# Substitutions in a nanobody against an NTF2 family protein

The target was a nuclear transport factor 2 (NTF2) family protein from an unclassified Massilia.

Target sequence: MPNHVPAEIADAEARLHEAMLASDLTVLDELIDHGLIFTNHLGQVFGKHDDLDTHRSGLLRLARMDPSEMRVVVDGDCAIVSVRVAVAGQFGRSPFSADLRYSRVWRRAPDGAWRLVAAHASEIRAPAP

Starting nanobody: QVQLVETGGGLVQPGGSLKLSCAASGSISSFLSVGWYRQAPGKQRELVATMLVFGIILSEDSVKGRFTISRDNAKNTVYLQMNSLKPEDTAVYYCNAVGRDENFDDYWGQGTQVTVSS

The two are predicted to dock like this:
């Protein structure tokens, strides 16, 4: 099992998290492929404009995104990432936190840029009290 | 103009269950978020559970494991299944939707009373 995280993929993941923390629509627009397929833990499918609208609204304000347990498999112009992300922030006035596991697929475009083409999020739930 | 109509409130004994419904006059998939808030007497309105357009569910800690939000896009309806109800859950429950227009306007229902009492 390779534990190597290629620098390009580590950078793409870091740029994505930084853009989400800053709600930086310009960088998010650059990083997310127009054809993004995002699948949530309920089996619903969403696209790029859904992510941009969430950030544009000003209602989602992320304070912390702490990645861990990152694994990357690269095959040509495709990179598959599994990463655990501890998230904290606010939605409107309501604080929240979550422990999420993402599977992400990045594709290198002909111009050399990596773009996010697919993602699946799951929540890692704490044991019930 | 978007209209949200809540149903399903009522009086229930502690430990009981209720299922709230919020019927929207338009497509619920067109909203940034759709969810539930509640307001107990003398308290500020608080988030109970909301479903973002990405399907990420934000829930208040005291209801996690007891309350489940879901939706039926074909019926333009969002549900809140409330189990193991406690007297502290007594409140008016409001459906809320956030639009995707330039202003991200909020839409609110009129509310439905939930009373948990023996």
């Amino acid at each position: 099992m390779p534990n190597h995280v290629p620098a390009e993929i580590a950078d793409a993941e870091a740029r994505l998290h930084e853009a989400m923390l800053a709600s930086d629509l310009t960088v998010l627009d650059e990083l997310i492929d127009h054809g993004l397929i995002f699948t949530n833990h309920l089996g619903q499918v969403f696209g790029k404009h859904d992510d941009l609208d969430t950030h544009r609204s000003g209602l989602l304000r992320l304070a912390r995104m702490d990645p861990s347990e990152m694994r990357v498999v690269v095959d040509g112009d495709c990179a598959i990432v599994s990463v655990r992300v501890a998230v904290a922030g606010q939605f409107g006035r309501s604080p929240f936190s979550a422990d999420l596991r993402y599977s992400r697929v990045w594709r290198r475009a002909p111009d050399g840029a990596w773009r996010l083409v697919a993602a699946h999020a799951s929540e890692i739930r704490a044991p019930a009290p | 103009q978007v209209q949200l109509v809540e149903t399903g409130g009522g009086l229930v004994q502690p430990g009981g269950s209720l299922k709230l419904s919020c019927a929207a006059s338009g497509s619920i998939s067109s909203f940034l978020s759709v969810g539930w808030y509640r307001q107990a007497p003398g308290k500020q309105r608080e988030l109970v559970a909301t479903m973002l357009v990405f399907g990420i569910i934000l829930s208040e800690d005291s209801v996690k494991g007891r309350f489940t939000i879901s939706r039926d896009n074909a019926k333009n309806t969002v549900y809140l299944q409330m189990n193991s109800l406690k007297p502290e859950d007594t409140a008016v429950y409001y459906c809320n939707a956030v639009g995707r227009d330039e202003n991200f306007d909020d839409y609110w229902g009129q509310g439905t009373q939930v009373t948990v009492s023996s």

All structures and outcomes here were computed rather than measured, with each variant judged by how a prediction model rated its interface.

## Trial 1: F54N

The substitution F54N, in the nanobody's CDR2 loop, scored far above the starting design. The phenylalanine had rested against a mixed patch of the target, made of aromatic F38 and F46 and acidic D50 and D51. Asparagine gave up the aromatic contacts, hydrogen-bonded to target D51 and settled against target T54. Next door, the backbone of binder G55 gained a hydrogen bond to target N40, while binder V53 lost touch with target F46.

A compact polar side chain probably suited this partly acidic spot better than a bulky ring. The F54N variant became the template, meaning the best design so far and the base for further substitutions.

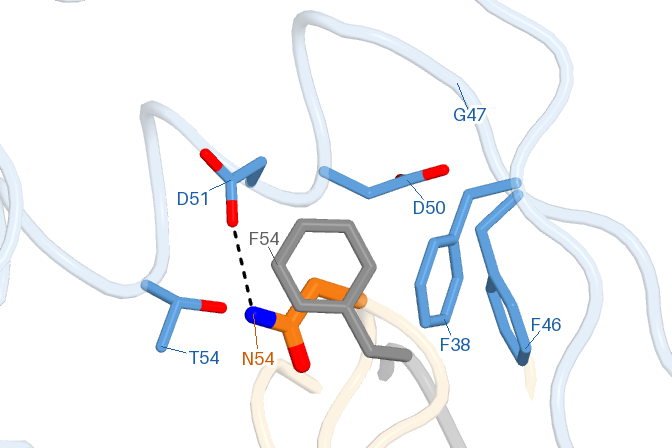
F54N, with the old side chain in gray, the new one in orange and target residues including F38, F46, D51 and T54 in blue. Dashes in these pictures mark polar contacts in a single prediction; a bond that most other predictions lack is treated as absent in the text.

## Trial 2: F104Y

In CDR3, F104Y ranked about level with the template. Phenylalanine had touched R56 and S57 on a target helix, and tyrosine kept only S57, with no hydrogen bond from its added hydroxyl. In the binder's CDR1, L32 picked up target L59 and S33 picked up target F91. These shifts brought no net gain, and the template stayed as it was.

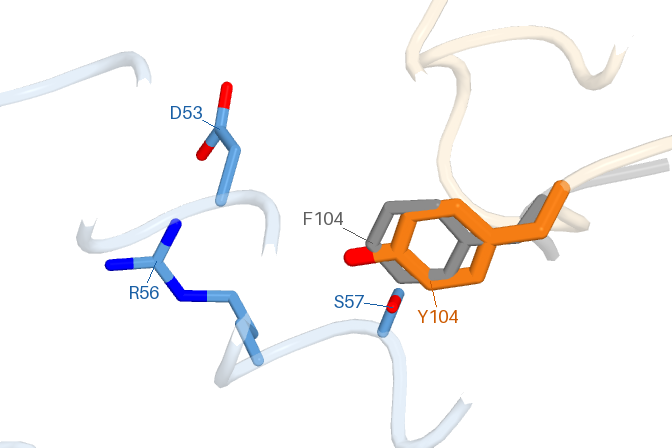
F104Y beside target D53, R56 and S57.

## Trial 3: I56Y

Placing tyrosine in CDR2 with I56Y also left the ranking essentially unchanged. Isoleucine had only grazed target Y102, whereas tyrosine lay against target F38, Y102 and A121 and hydrogen-bonded to Y102. Binder S33 again met target F91. The richer contacts did not explain the flat result, and the substitution was not kept.

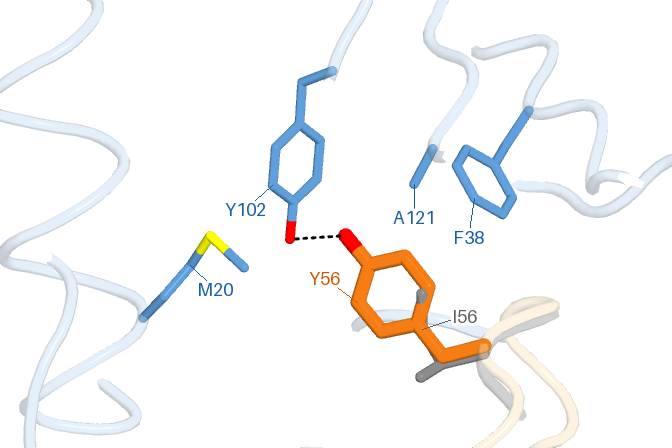
I56Y among target M20, F38, Y102 and A121.

## Trial 4: N54G and I56T

Together, the CDR2 substitutions N54G and I56T scored below the template. Glycine had no side chain to bond with target D51 and merely brushed target F38 and F46, while threonine found no stable partner. The hydrogen bond from binder G55 to target N40 disappeared, as did the contact between binder I57 and target L42.

Trimming two nearby side chains may have loosened the loop, though the cost could not be assigned to either one. Both were dropped.

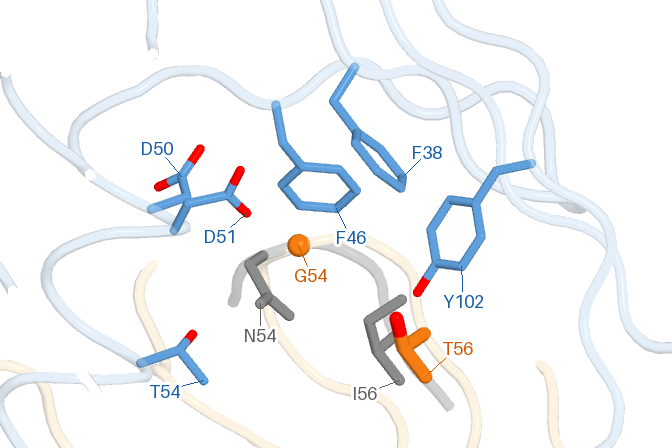
N54G and I56T with target residues including F38, F46, D51 and Y102.

## Trial 5: I57L

The conservative CDR2 substitution I57L scored about the same as the template. Isoleucine had contacted both H41 and L42 in a target loop, and leucine held only H41. Meanwhile, binder L32 and S33 gained target L59 and F91, respectively. A differently branched hydrophobic side chain of the same size seemed acceptable here, but the template retained I57.

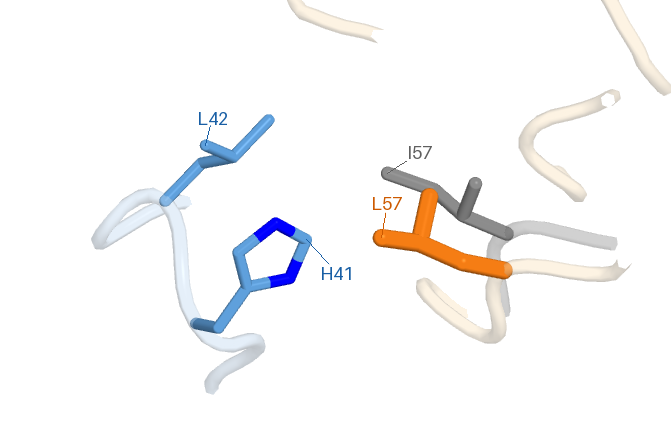
I57L next to target H41 and L42.

## Trial 6: V53E and N54R

A variant carrying both V53E and N54R in CDR2 ranked far lower than the template. Before the change, binder V53 had leaned on target D50, and binder N54 had bonded to target D51. Afterward, the nanobody could not be placed reliably, so there were no new contacts to interpret.

Glutamate may have been repelled by the two aspartates, and arginine may have been too long for the site despite its complementary charge. Either could account for the drop, and neither was carried forward.

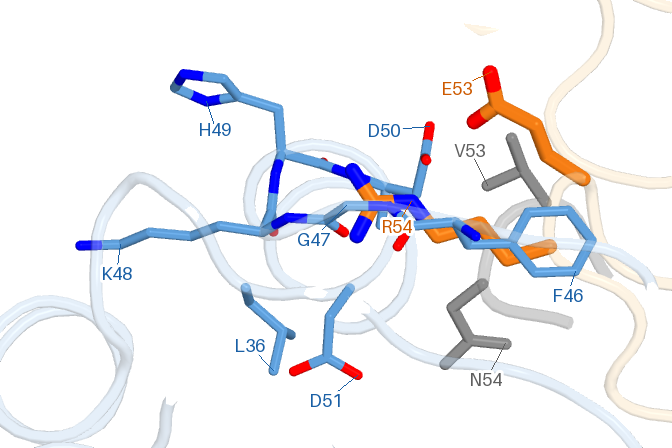
V53E and N54R laid onto the earlier design's pose, near target residues including F46, D50 and D51.

## Trial 7: S33R

S33R, in CDR1, scored far below the template and was discarded. Serine had sat at the very edge of contact with target F91, and with arginine the prediction offered no trustworthy binding arrangement. One plausible reading is that the space beside this aromatic ring could hold a small residue but not a long, charged one.

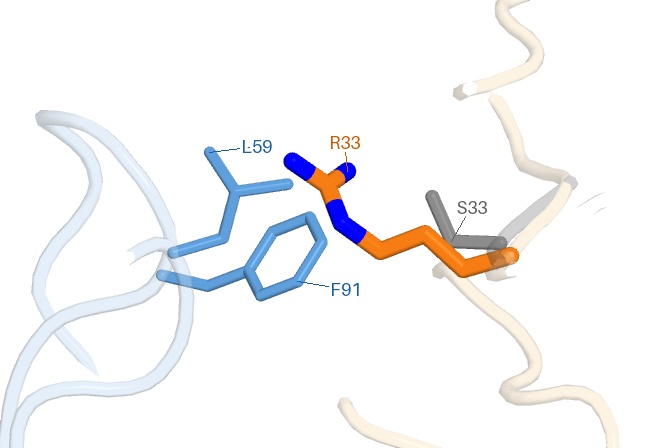
S33R superimposed on the earlier design's pose, with target L59 and F91.

## Trial 8: L58T

With L58T in CDR2, the design ranked lower than the template. Leucine had spanned two target rings, F91 and F96, and threonine reached only F96. Binder F104 also lost target R56, although binder L32 and S33 gained target L59 and F91. The shorter, more polar side chain probably covered the aromatic pair less well, and leucine stayed.

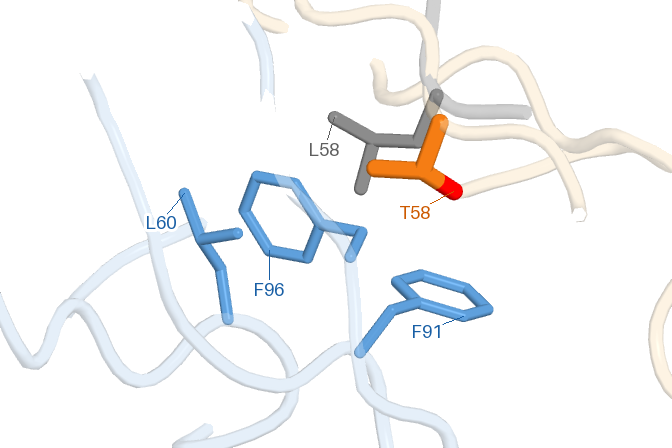
L58T alongside target L60, F91 and F96.

## Trial 9: M51R and L58G

Combining M51R with L58G, both in CDR2, gave a variant that scored below the template. Methionine had only skimmed target L42 and Q44, and arginine formed a hydrogen bond to Q44. Glycine, however, lost leucine's contacts with target F91 and F96. Elsewhere, binder L52, V53 and F104 gained target L59, F46 and D53, respectively, while binder N54 no longer nestled against target D51.

Uncovering the aromatic pair would fit the L58T result, but a contribution from M51R could not be separated out. The pair was set aside.

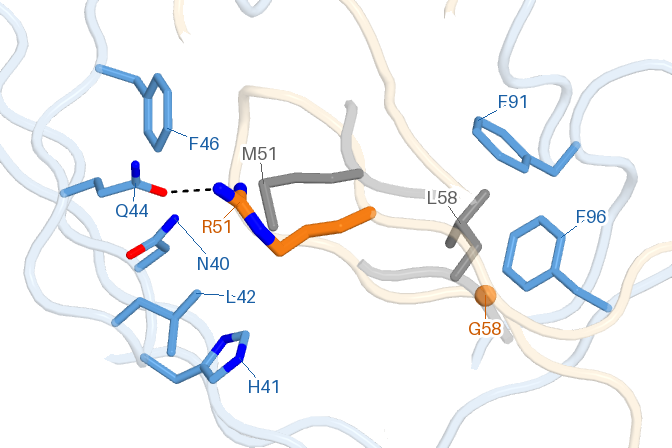
M51R and L58G with target residues including L42, Q44, F91 and F96.

## Trial 10: L58R

At the same CDR2 position 58, L58R ranked far lower than the template. In place of leucine's fit against target F91 and F96, there was no dependable model of the complex. Arginine can stack on aromatic rings, but here its charge and length were probably hard to accommodate. Leucine remained, and the trials at this position together suggested a need for hydrophobic bulk.

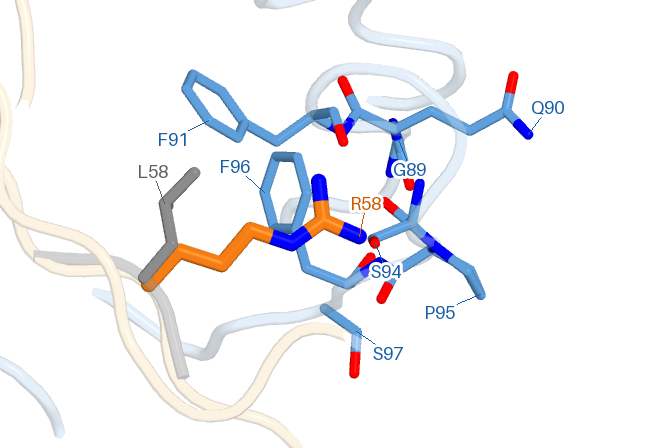
L58R overlaid on the earlier design's pose, near target residues including F91, S94 and F96.

## Trial 11: N54T

N54T, in CDR2, scored on a par with the template. The new threonine touched target F38 instead of bonding to target D51. Binder G55 lost its bond to target N40, and binder I57 left target H41 and L42. In exchange, binder V53 met target F46, binder I56 met target L100, and binder S59 formed a backbone-to-backbone hydrogen bond with target S97.

The bond to D51 was therefore not indispensable, since another small polar residue apparently supported a comparable arrangement. The template kept N54.

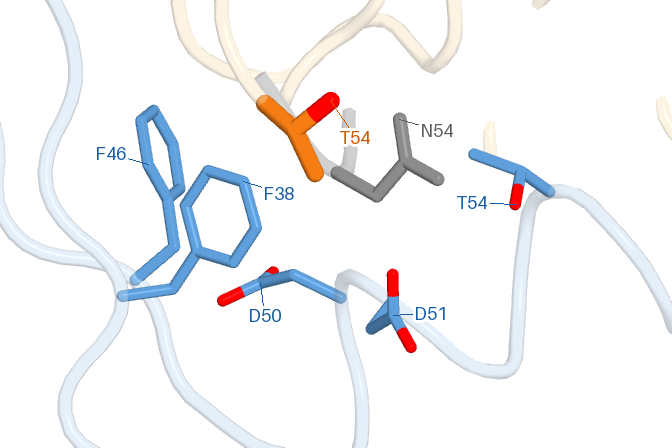
Binder substitution N54T amid target F38, F46, D50, D51 and T54.

## Trial 12: I56M

The CDR2 substitution I56M ranked higher than the template. Where isoleucine had hardly reached target Y102, methionine lay against target L60. The backbone of binder N54 gained a hydrogen bond to target T54, binder S33 met target F91, and binder L32 shifted from target T54 to S57.

Methionine's flexible, unbranched chain may have found a hydrophobic partner while letting the loop settle. Tyrosine had added contacts here without benefit, so their placement seemed to matter more than their abundance. I56M joined F54N in the template.

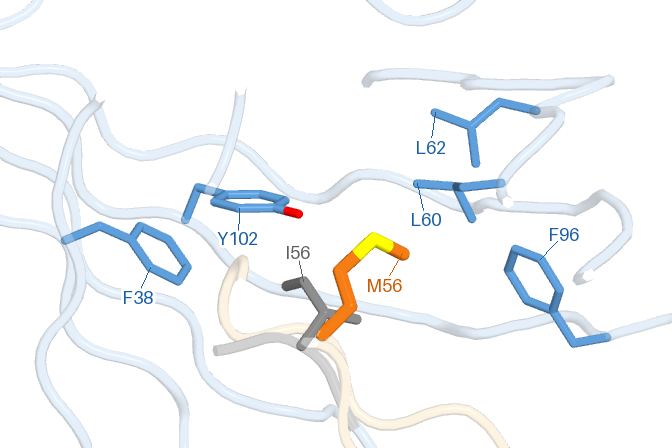
I56M with target F38, L60, L62, F96 and Y102.

## Trial 13: I57T

I57T, one step along CDR2, scored below the updated template. Threonine stayed against target H41 and added a hydrogen bond to it, but lost target L42. The backbone bond from binder N54 to target T54 also went, while binder L32 regained contact with that threonine.

Leucine had lost L42 without penalty in an earlier template, so reduced hydrophobic bulk or the missing backbone bond seemed a likelier cause. Isoleucine was retained.

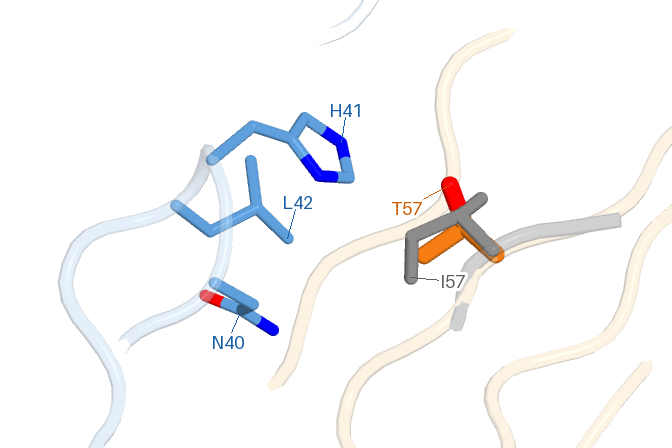
I57T beside target N40, H41 and L42.

## Trial 14: L32I and F104Y

Pairing L32I in CDR1 with F104Y in CDR3 produced a design that scored above the template. Isoleucine preserved leucine's contacts with target D53 and S57 and added target L59. Tyrosine touched target S57, just as phenylalanine had, and binder L52 gained target T54.

F104Y alone had made no difference earlier, which hinted that isoleucine's shape was useful beside the target helix. However, that test used a different template, and L32I was never tried alone. Both substitutions were carried forward.

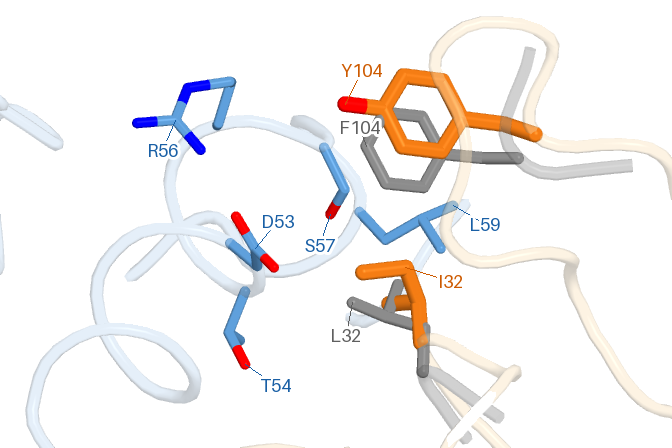
L32I and F104Y along target D53, T54, R56, S57 and L59.

## Trial 15: N54H

Back in CDR2, N54H ranked far lower than the new template and was not adopted. Histidine touched the same target residues as asparagine, D50, D51 and T54, but both the hydrogen bond to D51 and the backbone bond to T54 were gone.

Threonine had earlier managed without either bond, so their loss was probably only part of the story. Like the original phenylalanine, histidine may have been too bulky to sit well here, and it brought no compensating contacts.

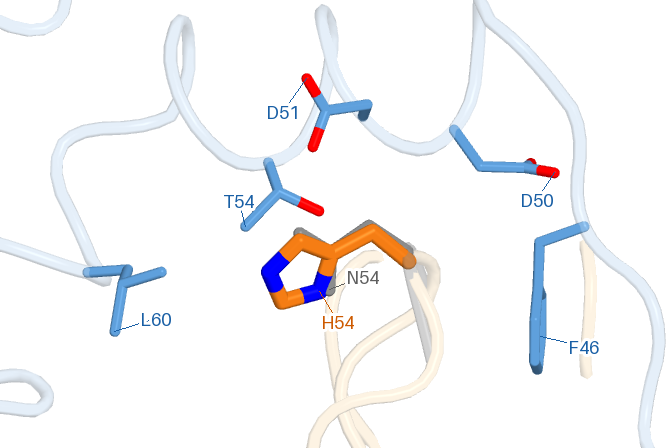
N54H near target F46, D50, D51, T54 and L60.

## Trial 16: R100Q

The CDR3 variant R100Q scored far below the template. Arginine had formed salt bridges with D50 and D53 on the target helix, whereas neutral glutamine offered only a hydrogen bond to D53. Binder L52 also lost target T54, and a new salt bridge between binder framework residue K64 and target E123 did not make up the difference. A positive charge facing the two aspartates appeared important, and R100 stayed.

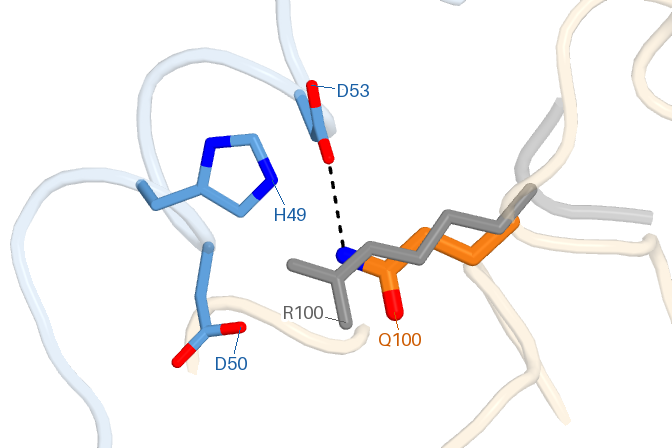
R100Q with target H49, D50 and D53.

## Trial 17: G55L

Adding a side chain in CDR2 through G55L left the design ranked far lower than the template. Leucine reached target L60, but glycine's backbone hydrogen bond to target N40 was lost, along with the one from binder N54 to target T54. Binder I32 left target S57, binder M51 traded target Q44 for L42, and binder L47 and V53 gained target F91 and F46.

Glycine fits tight spaces and permits backbone angles that other residues resist, so leucine may have forced the loop out of a favorable position. The substitution was rejected.

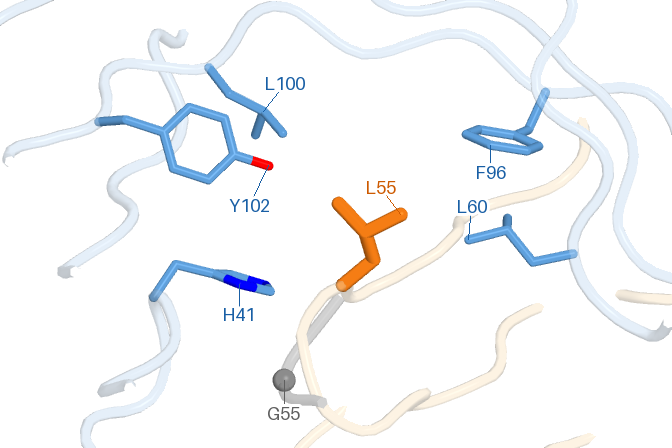
G55L with the old binder laid onto the new pose, near target H41, L60, F96, L100 and Y102.

## The design with L32I, F54N, I56M and F104Y

The best design overall came from trial 14. It ranked far higher than the starting nanobody, and its interface was predicted with confidence.

Final sequence: QVQLVETGGGLVQPGGSLKLSCAASGSISSFISVGWYRQAPGKQRELVATMLVNGMILSEDSVKGRFTISRDNAKNTVYLQMNSLKPEDTAVYYCNAVGRDENYDDYWGQGTQVTVSS

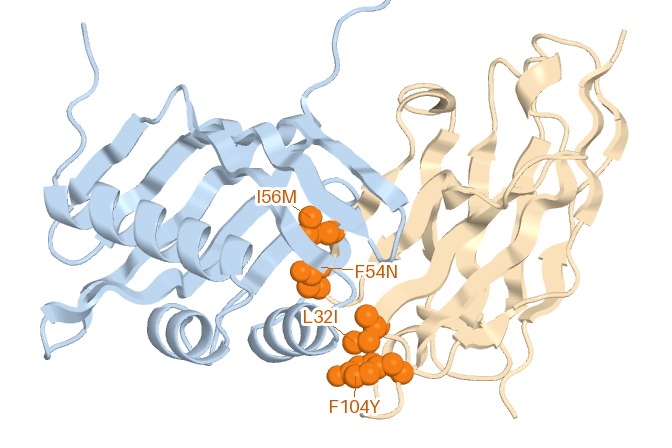
The whole final complex, with the target in pale blue, the binder in pale orange and the side chains that differ from the start as orange spheres.

## What this target wants from a binder

The predictions favored an interface built mainly on the binder's CDR2. Position 54 did best with a small polar residue, either asparagine bonded to target D51 or, in an earlier template, threonine. Glycine at 55 supplied a backbone bond to target N40. A hydrophobic stretch followed, with methionine at 56 against target L60, isoleucine or leucine at 57 against target H41, and leucine at 58 across target F91 and F96.

Outside that loop, the models favored arginine at binder position 100 to pair with target D50 and D53, and a small serine at 33 beside target F91. Isoleucine at 32 and tyrosine at 104, both near target S57, helped as a pair.

For predicted binding, the changes to avoid in the binder were rings at 54, a bulky residue at 55, threonine at 57 or 58, arginine at 33 or 58, the charged V53E and N54R combination, and removal of the charge at 100. Extra contacts or a new hydrogen bond did not by themselves raise a design's rank, particularly when they came at the expense of these features.